Designing an antibody against an XRE family regulator

How can an antibody grip a surface where charged side chains, exposed aromatic rings and polar loop backbone lie side by side? Covering the rings sheds water favorably, but any charge or polar group buried with them needs a new partner. This is the problem posed by a site on an XRE family transcriptional regulator from Eubacteriales.

Target: MSLEKNIARFIKNRGIQLTVISRATGIPYMALYDTFFNEKKERQIRGKELIAVSDFLGINPKEFTDNSDGEGTREK

Starting antibody Fv: VH: EVQLQQSGPELVKPGASVKISCKASGYTSTFNSINWVKQSHGKNLEWIGLIDTEEGKTRYNQKFKGKATLTVDKSSRTAYMELLSLTSEDSAVYYCARSLVVDPQLQVWGAGTTVTVSS VL: DIQMTQTTSSLSASLGDRVTISCRASQDIGYYLHWYQQKPDGTVNLLIFYTNILHSGVPSRFSGSGSGTDYSLTISNLEQEDIATYFCQQTLSYPHTFGGGTKLEIK

Folding the sequences together gives this model.
Amino acid sequence: MSLEKNIARFIKNRGIQLTVISRATGIPYMALYDTFFNEKKERQIRGKELIAVSDFLGINPKEFTDNSDGEGTREK
Amino acid sequence: EVQLQQSGPELVKPGASVKISCKASGYTSTFNSINWVKQSHGKNLEWIGLIDTEEGKTRYNQKFKGKATLTVDKSSRTAYMELLSLTSEDSAVYYCARSLVVDPQLQVWGAGTTVTVSS
Amino acid sequence: DIQMTQTTSSLSASLGDRVTISCRASQDIGYYLHWYQQKPDGTVNLLIFYTNILHSGVPSRFSGSGSGTDYSLTISNLEQEDIATYFCQQTLSYPHTFGGGTKLEIK
């Protein structure tokens, strides 16, 4: 699962509204929607956006990669 | 685009139950809920509740607890609403509508299912 | 429950007009206000969500504004296809509730 999909699942599991993230970070709602919840677009999150979203959510983005313990540790 | 296809009109007797369906077609997000909305007399809209289409978790308007039961069949991408102990007050058009689990605005609506309760 | 009021139940206007439809909440609902259009055939479309965000594919002649308890939907340059009933909805708290609707007719 991509970084964006893993963060999307965290957002859903915590019951956090996308509009709350948008207003807190200043990232437009549609950019967040396209990044996290639009399966058709699968927009890649930008570096500044990742920092802002991670700070707001109180998460470490390294823990949300497919290979969170480093390169190749989870390859199957 | 996501489209919601609802089952056809129902004519039912008082005291009976009815089960109406809402099938999703087209591409869909995995983070969606199906909401149900009652429209009485072609005007008043009432939110009945929602169901998370992945987890099956429900939330009901207190007014409709005991009246409506929401379920989902993931394999067929079909949500259901069962209405129990029908009275003439249940005669209405019932819409299903899709929202994200994380946001409540109703992005896509079905065409509605007319339920008519008559003796 | 939060009650939503659309005082104008029916509104008549001419093609090309600017029309404003009002919606009032019984308490502060922040920006948790959405607008829907119901066509005469029963088709329902989301127009605007969270007060002023235009839904994908909705013409830019539709706009929304408001805060606190008072919200508005504005249609500029009215077109024939805008014949519909317009509903507001609050989603700050459960149960989510709708206004009574404003039916728009063209003279």

Every structure and effect described here comes from computational prediction, not measurement. Antibody residues are marked HC (heavy chain) or LC (light chain) and numbered sequentially along each chain; unmarked residues belong to the target. Each mutant is built on and compared with the baseline, the best design so far.

Q: In which direction does HC V102L + HC Q107F move predicted binding?

A: Upward. In CDR-H3, HC V102 rests against target I11, K12 and F37. The longer leucine lies along K12, G15, I16 and Q17, with a backbone hydrogen bond to Q17. Neighboring HC D103 gains a bond to the T19 backbone and packing against Q17, which LC Y32 loses. HC 107 only grazes Y33 either way. A closer fit to the target loop may explain the gain, though neither mutation is tested alone. Both enter the baseline.

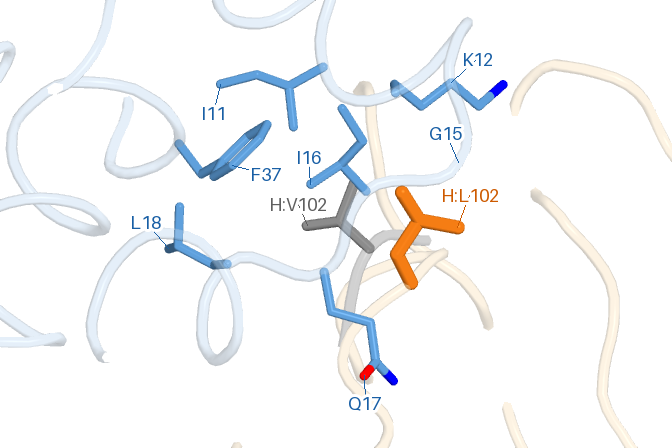
HC V102L beside target I11, K12, G15 to L18 and F37, with the old side chain gray, the new one orange and target residues blue. Throughout, dashed lines are the polar contacts of just the one model drawn; a bond that most other predictions lack is treated as absent in the text.

Q: Does HC T28S + HC T53L sacrifice binding strength?

A: No, predicted strength improves. In CDR-H1, HC T28 hardly reaches target E39, whereas the smaller serine hydrogen-bonds to it through both side chain and backbone. HC 53, in CDR-H2, has no lasting target contact before or after. The new bonds are a plausible cause, and both mutations carry forward.

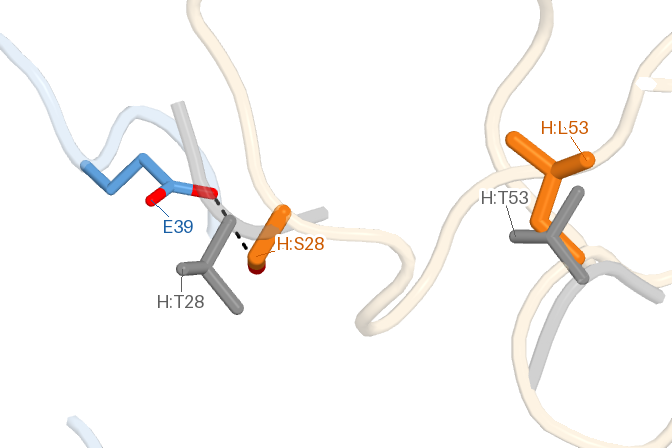
HC T28S + HC T53L, shown with target E39.

Q: Is HC D103S + HC F107L + LC Y32E + LC Y50W beneficial, detrimental or neutral?

A: Strongly detrimental, by prediction. In the baseline, HC D103 hydrogen-bonds to target Y29 and the backbone of L18 and T19. LC Y32 bonds to Q17, LC Y50 lies against T19 and Y29, and HC F107 skims Y33. The mutant cannot be placed reliably. Serine may be a poor substitute for a carboxylate that accepts backbone hydrogen bonds, but any of these mutations could contribute.

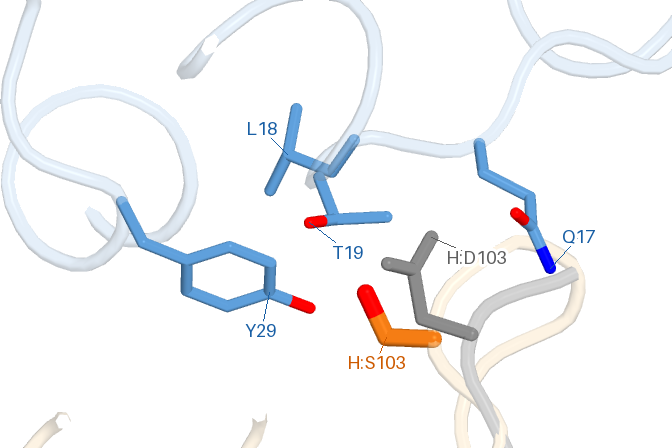
HC D103S, overlaid on the baseline pose, with target Q17, L18, T19 and Y29.

Q: I only have budget for mutants that improve binding. Does HC Q105F + LC Y50L qualify?

A: It doesn't; predicted binding falls sharply. HC Q105, in CDR-H3, hydrogen-bonds to target Y29, while phenylalanine can only lean on it. Leucine at LC 50, in CDR-L2, still meets T19 and Y29, but T19 loses its bond to HC D103 and its packing with LC Y31. Nonpolar contact seems insufficient to replace this polar network.

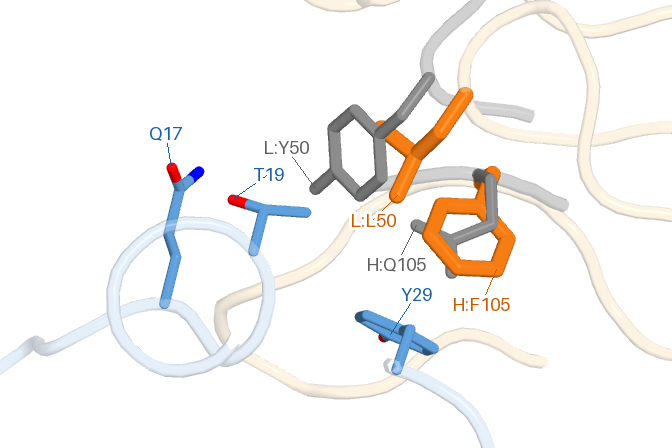
LC Y50L + HC Q105F near target Q17, T19 and Y29.

Q: If HC D52E + HC E54Q were adopted, would it be worth keeping?

A: No, modelled binding declines steeply. In CDR-H2, HC D52 forms a salt bridge with target K12, and HC E54 with both R9 and K12. Lengthening one acid and neutralizing the other probably upsets this charge pairing, although there is no dependable mutant pose to inspect.

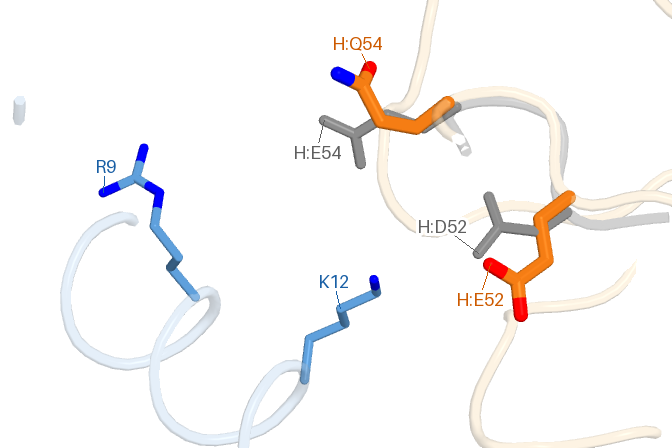
HC D52E + HC E54Q with target R9 and K12.

Q: Is HC F31Y + LC F49W likely to make the antibody stickier?

A: No, it is predicted to be much less sticky. HC F31, in CDR-H1, nestles among target A8, R9, K12 and F37, while framework residue LC F49 touches Y29. With an added hydroxyl at one site and a larger ring at the other, no convincing complex emerges. Crowding at either is possible.

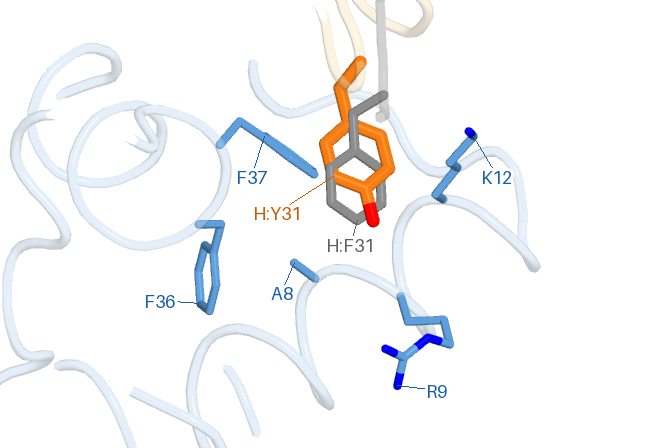
HC F31Y among target A8, R9, K12, F36 and F37.

Q: For HC S28Q + HC F31L + HC L102I + LC F49L, which way does binding move?

A: Far downward, in the prediction. HC Q28 keeps only the backbone bond to target E39, and HC L31 no longer reaches A8 or R9. HC I102 touches hydrophobic I11, L18 and F37 but gives up the Q17 bond, while HC D103 loses its T19 bond and its packing on Q17 and L18. LC L49 still meets Y29. The new hydrophobic contacts apparently fail to repay these losses.

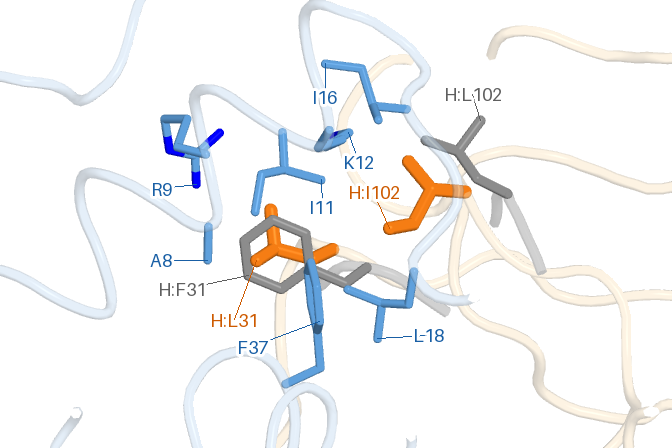
HC L102I + HC F31L with target A8, R9, I11, K12, I16, L18 and F37.

Q: Does HC F31W + HC L100I + HC L102W + LC S56I cost binding strength?

A: Yes, a great deal of predicted strength. HC W31 retains the old packing and adds a hydrogen bond to target E39. However, HC I100 loses leucine's hold on Y33 and F37, HC W102 leaves K12 and the loop for F37, and LC I56 loses a faint contact with M30. The antibody shifts, breaking the salt bridge from HC E55 to K12, among other contacts. The reshaped CDR-H3 may no longer fit its old seat.

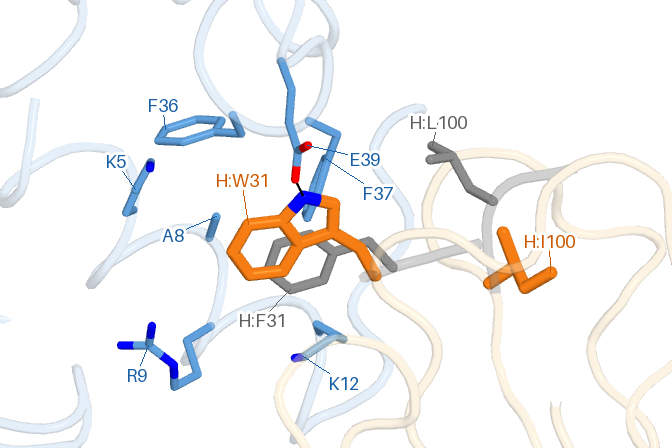
HC F31W + HC L100I near target A8, R9, K12, F37 and E39.

Q: Which label suits HC Y27E + HC L100F: beneficial, detrimental or neutral?

A: Detrimental, with a large computed loss. HC Y27, in CDR-H1, lies against target K40, and HC L100 against Y33 and F37. Glutamate could in principle pair with the lysine, and phenylalanine with the rings, yet the mutant finds no reliable placement. Matching chemical types evidently does not ensure a fit.

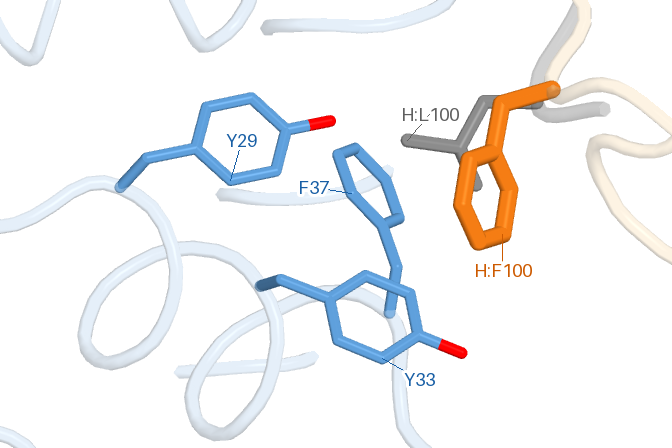
HC L100F beside target Y29, Y33 and F37.

Q: On a budget reserved for better binders, does HC L102K + LC I53L make the cut?

A: It doesn't; expected binding drops heavily. HC L102 lies against target K12, so lysine there could bring like charges together. LC I53, in CDR-L2, only brushes Y29. Repulsion is a reasonable guess, but the mutant's pose is too uncertain to confirm it.

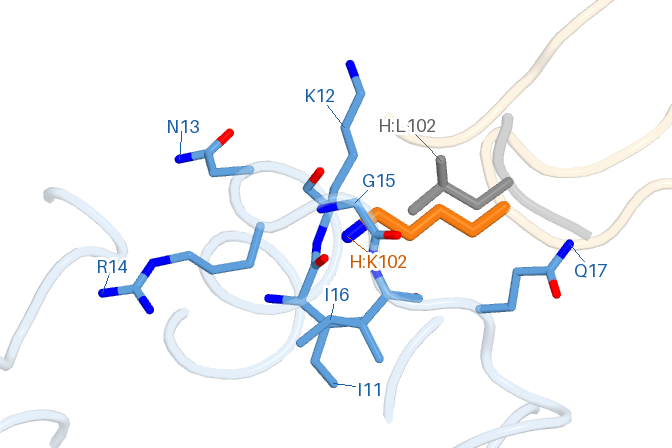
HC L102K, overlaid on the baseline pose, with target I11 through Q17.

Q: Would HC Y27S + HC F31E be worth keeping for binding purposes?

A: No, predicted binding declines greatly. Both mutations remove CDR-H1 rings, one from target K40 and one from the patch around A8 and F37, and no trustworthy pose remains. Although R9 and K12 are positive, glutamate probably cannot replace a ring's packing against them.

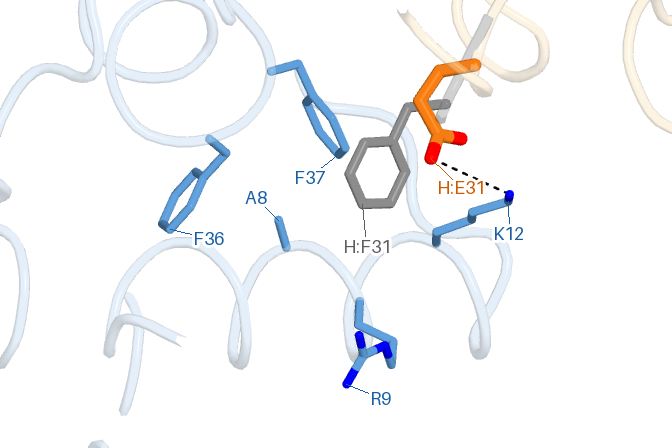
HC F31E with target A8, R9, K12, F36 and F37.

Q: Should we expect a stickier antibody from HC T30Q + HC F31L?

A: No, expect a far less sticky one. HC T30 makes only glancing contact with target R9, while HC F31 is well packed. The mutant's placement is unresolved. Leucine may again cover too little of that patch, though the longer glutamine could also interfere.

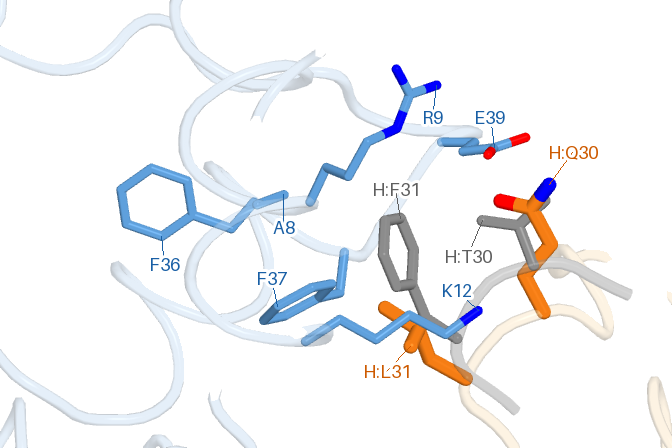
HC T30Q + HC F31L near target A8, R9, K12, F37 and E39.

Q: What is the direction of any change with HC Y27F + HC F107Q + LC N52D + LC H96F?

A: Upward: predicted binding improves. HC 107 returns to glutamine, which now packs against target Y33 and hydrogen-bonds to it, where phenylalanine scarcely touches. HC F27 lets go of K40, and HC S28 trades its backbone bond to E39 for packing. LC 52 in CDR-L2 and LC 96 in CDR-L3 have no steady target contact before or after, so contacts cannot explain any part they play. The Y33 bond may help, but is not isolated. All four mutations join the baseline.

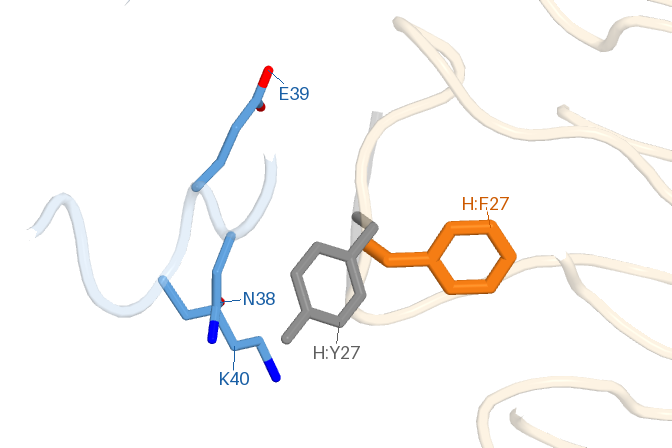
HC Y27F beside target N38, E39 and K40.

Q: Does LC Y31E + LC Y50F give up binding strength?

A: Yes, predicted strength falls. In CDR-L1, LC Y31 rests on target T19 and R23; glutamate exchanges that packing for a salt bridge to R23. LC F50 keeps its T19 and Y29 contacts, and HC T30 gains a backbone bond to K12. These additions may not offset the lost ring at LC 31 or hydroxyl at LC 50.

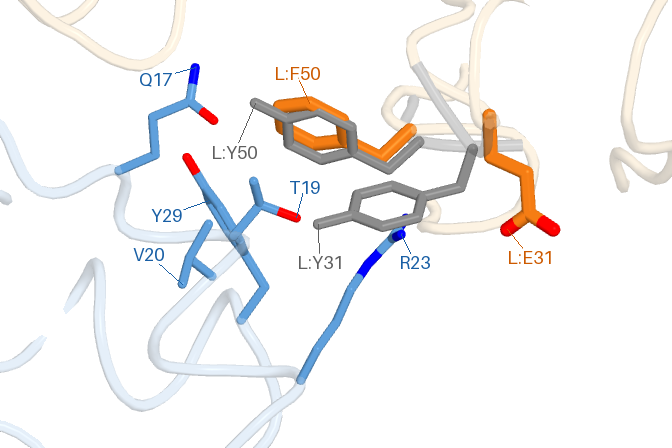
LC Y31E + LC Y50F with target Q17, T19, V20, R23 and Y29.

Q: Choose a label for HC E54Q + HC L102P: beneficial, detrimental or neutral?

A: Detrimental, and predicted to be severely so. Glutamine removes the charge that pairs with target R9 and K12. Proline constrains the backbone and lacks an amide hydrogen, at a position whose backbone bonds to Q17. Either could be harmful, and no credible pose is available to separate them.

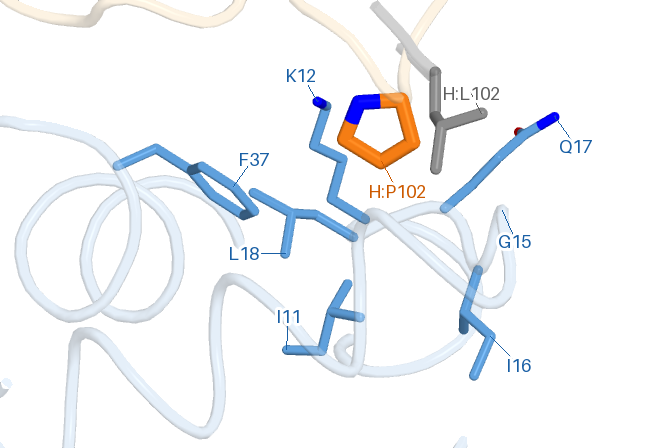
HC L102P near target I11, K12, G15 to L18 and F37.

The best design overall carries HC Y27F + HC T28S + HC T53L + HC V102L + LC N52D + LC H96F, with HC Q107 restored. Its interface is confidently modelled, and its predicted binding is far better than the start's.

Final design: VH: EVQLQQSGPELVKPGASVKISCKASGFSSTFNSINWVKQSHGKNLEWIGLIDLEEGKTRYNQKFKGKATLTVDKSSRTAYMELLSLTSEDSAVYYCARSLVLDPQLQVWGAGTTVTVSS VL: DIQMTQTTSSLSASLGDRVTISCRASQDIGYYLHWYQQKPDGTVNLLIFYTDILHSGVPSRFSGSGSGTDYSLTISNLEQEDIATYFCQQTLSYPFTFGGGTKLEIK

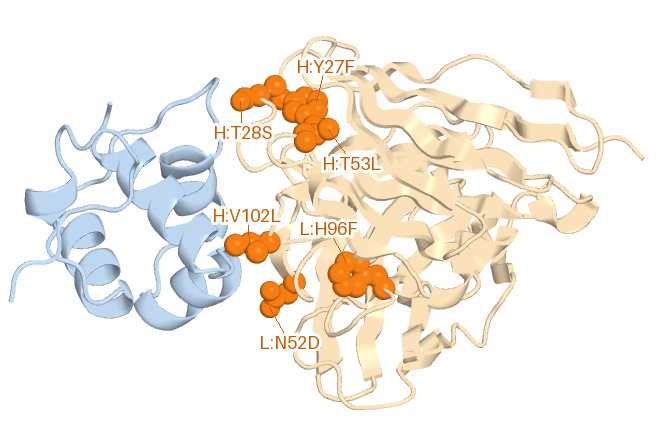
The final complex, with the target pale blue, the antibody pale orange and side chains that differ from the start as orange spheres.

What does this target want? Since the mutations come in groups, preferences at single positions remain inferences. The predictions favor acids at HC 52, HC 54 and HC 55 around target K12 and R9, phenylalanine at HC 31, and leucines at HC 100 against Y33 and F37 and at HC 102 along the G15 to Q17 loop. They also favor well-placed polar partners: HC S28 for E39, HC D103 for the L18 and T19 backbone, HC Q105 for Y29 and HC Q107 for Y33. Aromatic LC Y31, LC Y32, LC F49 and LC Y50 complete the surface over Q17, T19, R23 and Y29.

The predictions argue against neutralizing the acids, replacing HC F31, putting charge, a bulky ring or proline at HC 102, or trading hydrogen bonds for hydrophobic contact alone.